# Antibody Fv design against an actinomycete carrier domain-containing protein

The starting design is an antibody Fv that sits on a largely helical, acidic face of its target, a carrier domain-containing protein from Actinomycetes.

Target: MTSTQSTHSEVFTVVREVVSDILPEVTDIPGHKHLKDLGADSVDRVEIILALMDHFGVQAPMSDFSAVPDVDRLVAFLAERSTR

Starting design: VH: QVQLTESGPGLVAPSQSLSITCTVSGFPFYISELHWVRQPPGKGLEWLVVIMSIGTAHYNSALKSRLSISKDNSKSQVFLKMNSLQTDDTAMYYCARLARMGYWGQGTTLTVSS VL: DIELTQSPATLSVTPGDSVSLSCRASQSVDNLLHWYQQKSHESPRLLIKYASYRLSGIPSRFSGSGSGTDFTLSINSVETEDFGMYFCQQMYSSHKTFGGGTKLEIK

Predicted starting complex, target first:
């Protein structure tokens, strides 16, 4: 079953769109960087995460995201918990 | 350039139905939640409904039996319907993206009068 | 439903005065409280989100504070363009609620 690879790619596409919407000056979103390293302040990060949880139907406390070190792991976190 | 534009019938008789459309440009529509908010003349803001990016909706419970919302991602449009209009439904109706930057349309006026 | 009570209903001030507008929630909304300005015949304009985060382009004389149930919008040295209505809004629950508003008017 290749659903994990397909799911990762689909989730990353949405993450890129949400990040670009909130941080329009960011044109490249490398998976190895944390959102703060892309220029996201604490409010930007909250808004990105809330939008992604809404989109993927993820129900998790914001604190679960505090240990997520970069975009690749954010994508994996969402893919594992997505109800959509 | 972000733009939300509402269009509707303007004047409607009591007991009829409202259909209004919000057309969106300047932000990625398919990942956005969109809200409808109304404001009766000289009064405050009343939240009506949100349609989430995936198409599910949450309604103001007092109005839920009369409201429905839908969207068309290919046209970047959100549609609000309200049944059984009464004179106290007279208001400015706004389409808005309330999170993030708080984008609002200019609104469309609905007058419900016999 | 979470009720938001704004006070006072009206503030009459002279340009240059500093004012505080209050918004009290019937239950905790954490910091998920936003402030809007609405001038006559205009759409609402978001000033402050998450209780204290001032949006880009909003003058620094606007500031927000509070968490939980008690929130304040402060305007230091009111200018003539600041007169209008101010609404608070909570984004904590799925039923988004607005306060009844505070009118800021010239004395």
């Amino acid at each position: 079953m290749t659903s994990t690879q397909s799911t990762h790619s689909e989730v990353f596409t949405v993450v890129r769109e949400v990040v670009s919407d909130i941080l329009p000056e960011v044109t490249d979103i490398p998976g190895h960087k944390h959102l703060k390293d892309l220029g996201a302040d604490s409010v930007d990060r909250v808004e990105i995460i809330l939008a992604l949880m809404d989109h993927f139907g993820v129900q998790a406390p914001m604190s679960d995201f505090s240990a997520v070190p970069d975009v690749d792991r954010l994508v994996a976190f969402l893919a594992e918990r997505s109800t959509r | 350039q972000v733009q939300l534009t509402e269009s509707g019938p303007g004047l409607v008789a009591p007991s009829q139905s409202l259909s209004i459309t919000c057309t969106v440009s300047g932000f990625p529509f398919y990942i956005s939640e969109l809200h409808w908010v109304r404001q009766p003349p000289g009064k405050g803001l009343e939240w009506l409904v949100v349609i989430m990016s995936i198409g599910t909706a949450h309604y103001n419970s007092a109005l839920k039996s009369r409201l429905s919302i839908s969207k068309d991602n290919s046209k970047s449009q959100v549609f609000l319907k309200m049944n059984s209009l009464q004179t106290d439904d007279t208001a400015m109706y706004y389409c808005a993206r309330l999170a993030r930057m708080g984008y609002w349309g200019q609104g469309t006026t609905l007058t419900v009068s016999s | 439903d979470i009720e938001l009570t704004q006070s006072p209903a009206t503030l009459s001030v002279t340009p240059g005065d500093s004012v505080s507008l209050s918004c009290r929630a019937s239950q905790s909304v954490d910091n998920l409280l936003h402030w809007y300005q609405q001038k006559s015949h205009e759409s609402p304009r978001l000033l402050i989100k998450y209780a204290s985060y001032r949006l880009s382009g909003i003058p620094s004389r606007f500031s927000g504070s509070g968490s939980g149930t008690d929130f304040t919008l402060s305007i230091n040295s009111v200018e003539t363009e600041d007169f209008g209505m101010y609404f608070c809004q909570q984004m904590y629950s799925s039923h988004k609620t607005f306060g009844g508003g505070t009118k800021l008017e010239i004395k």

Numbering is sequential along each chain, and binder residues are labelled heavy or light. Every structure and outcome here comes from computation, not measurement.

Heavy P28, Y30 and I31 in CDR-H1 lie across target E17, V18, D21 and H55, while CDR-H2 covers target D54, H55 and R84. Heavy R97 and R100 in CDR-H3 form salt bridges with target D21. Light K49 pairs with target E47, and light Y50 and Y53 in CDR-L2 rest on target V43.

Step 1. Heavy Y30V/S53E replaces a tyrosine lying against target E17 and a serine grazing target H55. The predicted outcome for engagement of the target is a large loss, and the start remains the working design. The variant cannot be placed reliably. A new carboxylate near an acidic surface may be responsible, as may the missing ring.

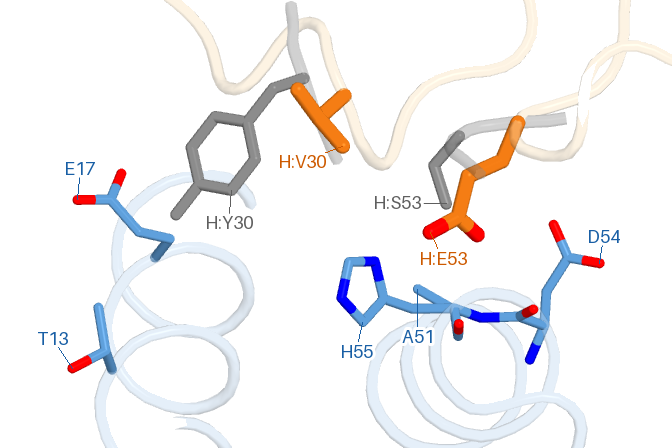
Heavy Y30V/S53E near target E17, D54 and H55, with old side chains gray, new ones orange and target residues blue. In every panel, a dashed line is a polar contact in that particular model; a bond that most other predictions lack is treated as absent in the text.

Step 2. Heavy Y30D with light Y50L removes two tyrosines: the first contacts target E17, and the second covers target V43 and hydrogen-bonds to target E47. Introducing them sharply decreases predicted affinity, and neither is kept. No dependable pose emerges. Aspartate could repel target E17, and leucine has no hydroxyl to offer target E47.

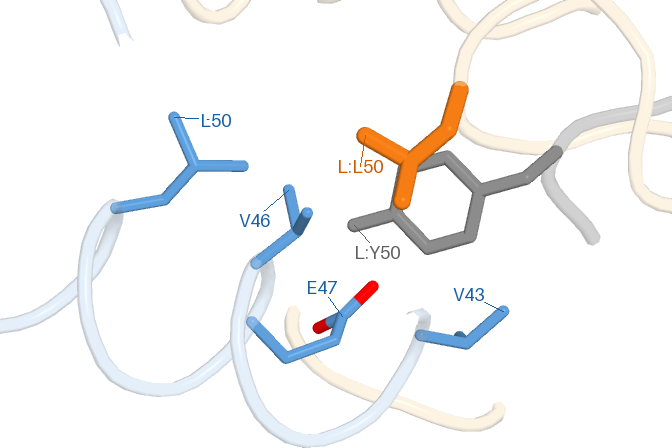
Light Y50L among target V43, V46, E47 and L50.

Step 3. Heavy M52H/R100L changes the methionine against target D54 and an arginine that pairs with target D21 and contacts target I22 and E47. Computationally, this variant binds comparably to the working design, which stands. Histidine hydrogen-bonds to target D54, while leucine stays against target I22 and E47 without the salt bridge or the former backbone hydrogen bond. Either those bonds matter little or histidine compensates.

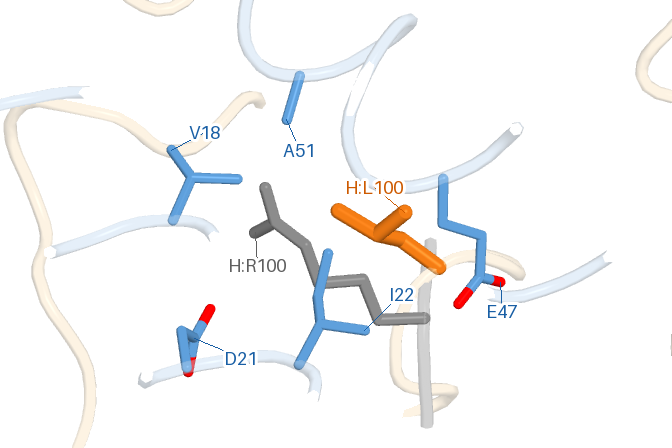
Heavy R100L beside target D21, I22 and E47.

Step 4. Heavy F27L/I31S alters a phenylalanine just reaching target D21 and an isoleucine against target E17, V18 and H55. If these substitutions were made, binding would be expected to stay about the same, and they are not adopted. Neither new residue holds a contact. The pose shifts, separating heavy P28 and Y30 from their partners and breaking the hydrogen bond from light Y53 to target D41, which suggests those contacts are dispensable.

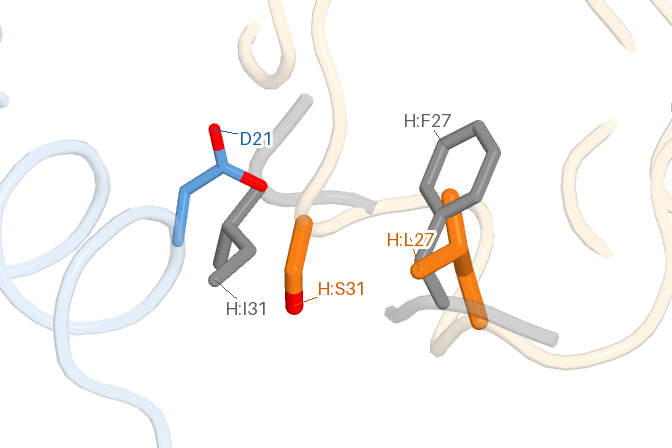
Heavy F27L/I31S near target D21, with the old binder overlaid on the new pose.

Step 5. Heavy P28Y/S53Q enlarges the proline resting on target D21 and the serine at the edge of target H55. This variant is predicted to be a far weaker binder than the working design and is dropped. Its placement is uncertain. The larger side chains may crowd the interface, or losing proline may loosen CDR-H1.

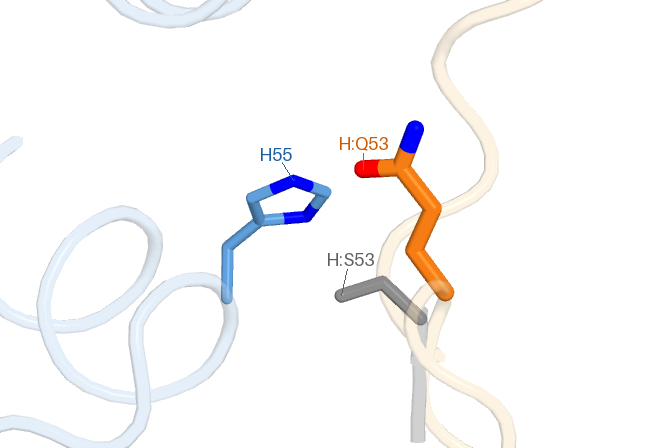
Heavy S53Q beside target H55, overlaid on the earlier pose.

Step 6. Heavy F27V with light Y53E changes a marginal contact with target D21 and a tyrosine that lies over target D41 and V43, hydrogen-bonding to the former. Incorporating both is expected to reduce affinity greatly, so neither is retained. No reliable pose is found, but glutamate would plausibly be repelled by target D41 and D44 and cover the valine poorly.

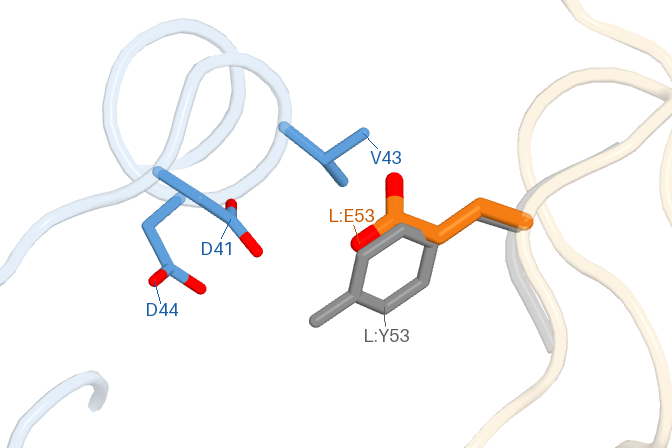
Light Y53E near target D41, V43 and D44, overlaid on the earlier pose.

Step 7. Heavy Y30D/S53T replaces the ring against target E17 and the serine skimming target H55. The modelled outcome for target engagement is a loss, and the working design is unchanged. The new contacts are unresolved. Trading a ring for an acid may suit this surface poorly, though threonine's added methyl could also interfere.

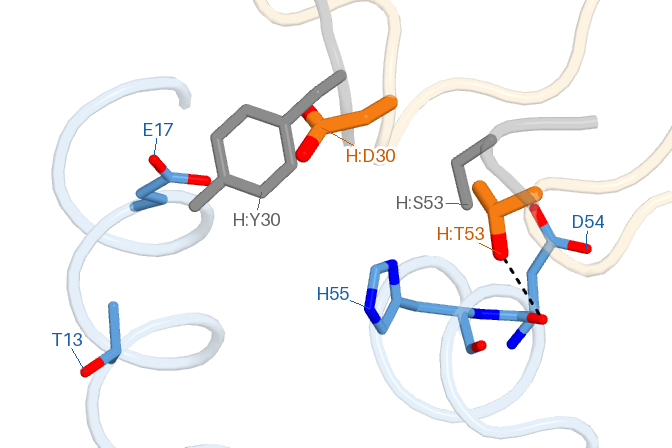
Heavy Y30D/S53T with target T13, E17, D54 and H55.

Step 8. Light K49L/Y53N replaces the framework lysine paired with target E47 and the tyrosine over target D41 and V43. Introducing the pair decreases computed affinity, and it is set aside. With no trustworthy pose, the reason is inferred: leucine cannot form the salt bridge, and asparagine offers little nonpolar surface.

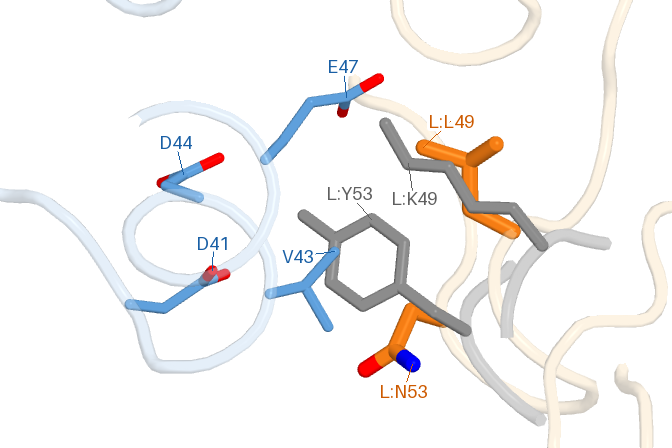
Light K49L/Y53N with target D41, V43, D44 and E47.

Step 9. Heavy I54G/A99S changes an isoleucine against target H55 and R84 and an alanine brushing target E47. Computationally, this variant binds far more favorably than the working design and takes its place. The glycine backbone hydrogen-bonds to target R84, while serine remains as peripheral as alanine. Removing the branched side chain may let the loop's backbone approach, although neither substitution is tested alone.

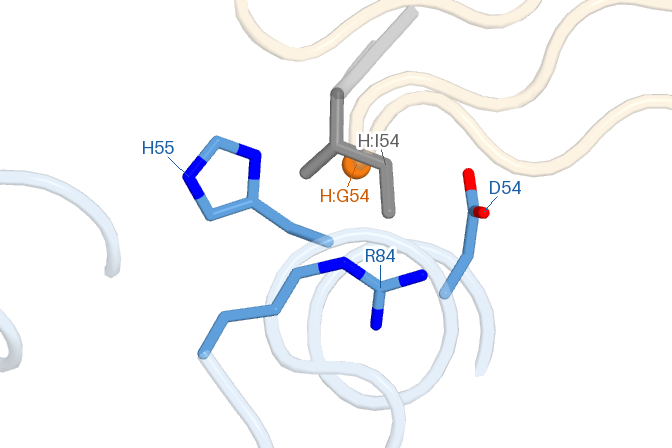
Heavy I54G beside target D54, H55 and R84.

Step 10. Heavy M52T with light Y53F alters residues now resting on target D54 and V43, respectively. If both were made, predicted binding would be essentially untouched, and they are not carried forward. Both contacts persist, suggesting that the ring of light Y53 matters more than its hydroxyl.

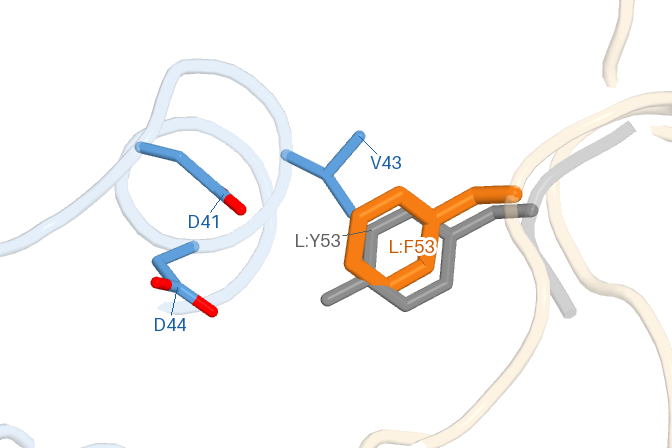
Light Y53F near target D41, V43 and D44.

Step 11. Heavy G54Q/R97Y replaces the glycine bonded to target R84 and an arginine paired with target D21. The variant is modelled as a much weaker binder than the working design and is discarded. Its pose is undetermined. Tyrosine cannot supply the positive charge, and glutamine may disfavor a backbone shape that glycine allows.

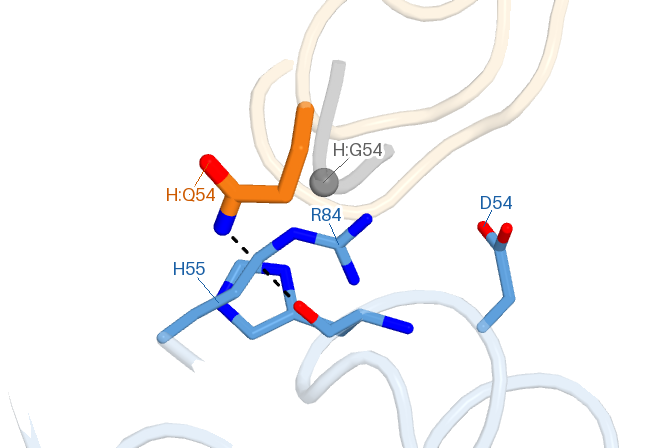
Heavy G54Q with target D54, H55 and R84.

Step 12. Heavy R100N with light R54S removes two arginines: the heavy one contacts target D21, I22 and E47, while the light one has no lasting partner on the target. Incorporating both is predicted to boost affinity, and they join the working design. Asparagine hydrogen-bonds to the side chain and backbone of target D21 and keeps the other contacts. Heavy Y30 leaves target E17 to hydrogen-bond with target H55, heavy I31 reaches target D21, and heavy S53 loses a backbone bond to target D54. A compact polar residue may seat the loops better, though the light substitution could contribute indirectly.

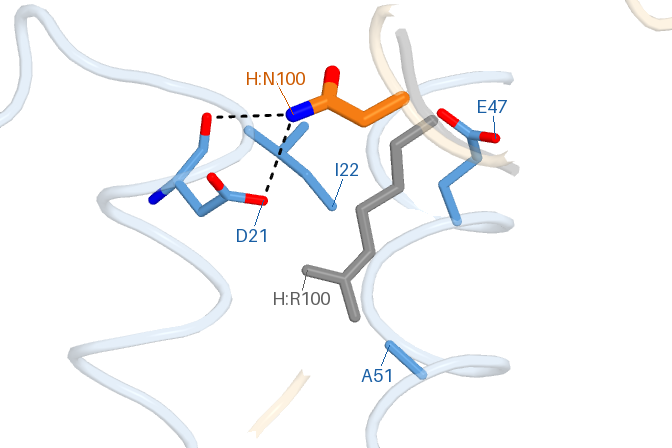
Heavy R100N among target D21, I22, E47 and A51.

Step 13. Heavy S53E/N100L replaces a serine now hydrogen-bonded to target H55 and the asparagine bonded to target D21 and E47. The computed outcome for engagement is a large loss, so neither stays. No pose is well supported. Leucine at heavy 100 is tolerated in step 3, whereas heavy S53E also accompanies the loss in step 1, so glutamate is the likelier cause, although the backgrounds differ.

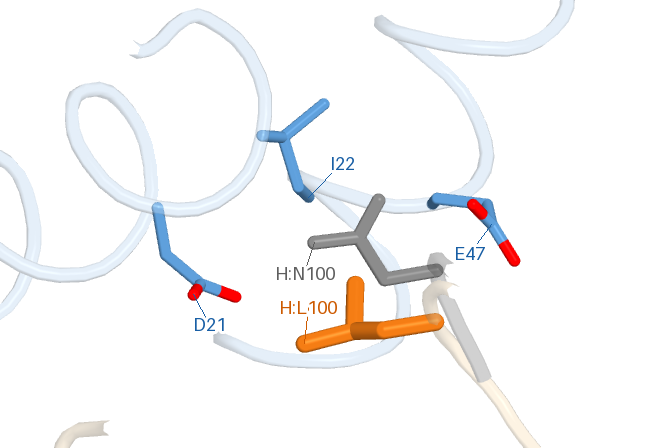
Heavy N100L near target D21, I22 and E47, overlaid on the earlier pose.

Step 14. Heavy M52L with light L32F changes the methionine against target D54 and a CDR-L1 leucine with no consistent target contact. Introducing them increases predicted affinity, and both enter the working design. Heavy L52 still meets target D54, light F32 reaches target L50, and light Y50 gains contact with target V46. Fuller coverage of this hydrophobic patch is a plausible reason, though the heavy substitution may share the credit.

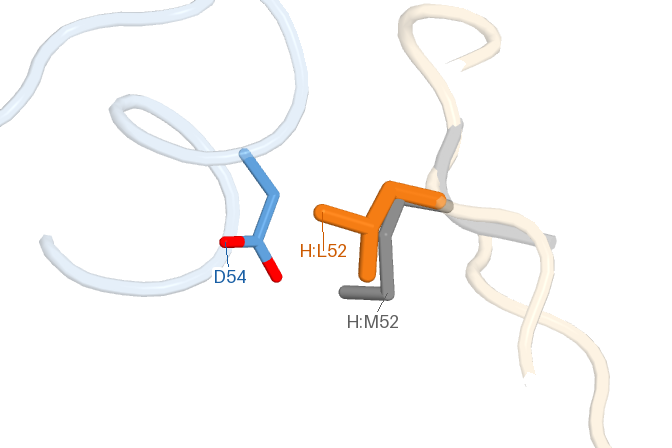
Heavy M52L beside target D54.

Step 15. Heavy G54R/S99P replaces the glycine bonded to target R84 and the serine grazing target E47. Computationally, this variant binds unfavorably compared with the working design, which is retained. Arginine hydrogen-bonds to the backbone of target D54 and lies against target H55 and G57, while proline stays marginal. The bond to target R84 disappears, as does that between light Y53 and target D41, and heavy E33 comes close to target D54. That meeting of like charges, together with the lost bonds, may outweigh the new contacts.

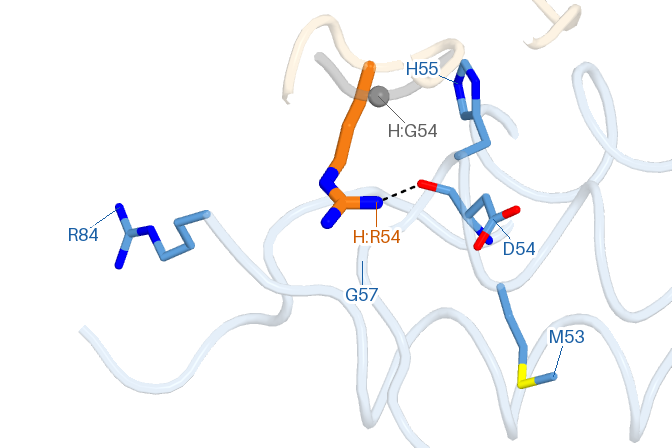
Heavy G54R with target D54, H55, G57 and R84.

Step 16. Heavy I31L with light Y53D changes the isoleucine against target E17, V18 and D21 and the tyrosine contacting target D41 and V43. If these were made, binding would be expected to suffer severely, and they are rejected. The variant has no settled placement. Since heavy 31 tolerates serine in step 4, an acid facing target D41 is the stronger suspect, echoing step 6.

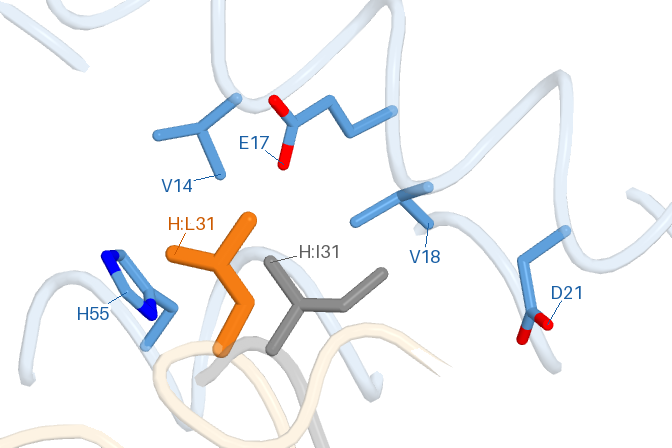
Heavy I31L near target E17, V18 and D21, overlaid on the earlier pose.

Step 17. Heavy Y30L/I31V shrinks the tyrosine on target H55 and the isoleucine spanning target E17, V18 and D21. This variant is predicted to be a weaker binder than the working design and is not kept. Leucine still meets target H55, but valine falls short of target D21 and heavy S53 no longer nestles against target H55. The smaller side chains probably fill this region less snugly.

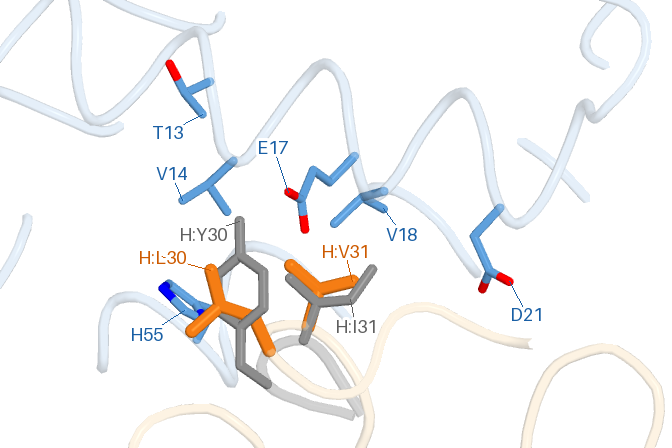
Heavy Y30L/I31V with target E17, V18, D21 and H55.

The best design overall comes from step 14 and carries heavy M52L/I54G/A99S/R100N and light L32F/R54S. It is predicted to bind far better than the start, and its interface is modelled with confidence.

Final design: VH: QVQLTESGPGLVAPSQSLSITCTVSGFPFYISELHWVRQPPGKGLEWLVVILSGGTAHYNSALKSRLSISKDNSKSQVFLKMNSLQTDDTAMYYCARLSNMGYWGQGTTLTVSS VL: DIELTQSPATLSVTPGDSVSLSCRASQSVDNFLHWYQQKSHESPRLLIKYASYSLSGIPSRFSGSGSGTDFTLSINSVETEDFGMYFCQQMYSSHKTFGGGTKLEIK

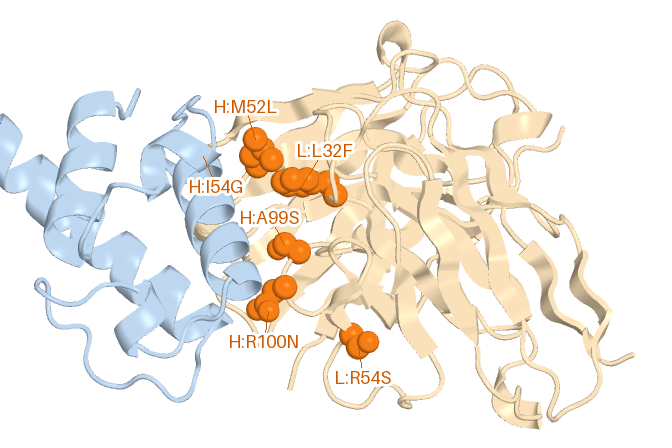
The whole final complex, with the target pale blue, the binder pale orange and side chains that differ from the start as orange spheres.

The predictions favor a binder that meets this acidic target with well-placed positive charges: heavy R97 at target D21 and light K49 at target E47. Heavy 100 needs no charge, and asparagine serves well there, although its only steady contact in the final model is a backbone hydrogen bond to target E47. Aromatic rings at light 32, 50 and 53 are favored over the hydrophobic patch of target V43, V46 and L50. In CDR-H2, the preferred combination is leucine at heavy 52 against target D54, serine at heavy 53 for target H55, and glycine at heavy 54, whose backbone meets target R84. CDR-H1 fares best with heavy P28, Y30 and I31 covering target E17, V18, D21 and H55.

The predictions disfavor acids at heavy 30, heavy 53 and light 53, bulkier side chains at heavy 53 and 54, and removal of the charges at heavy 97 and light 49. Because every step pairs substitutions, each preference for a single position remains an inference.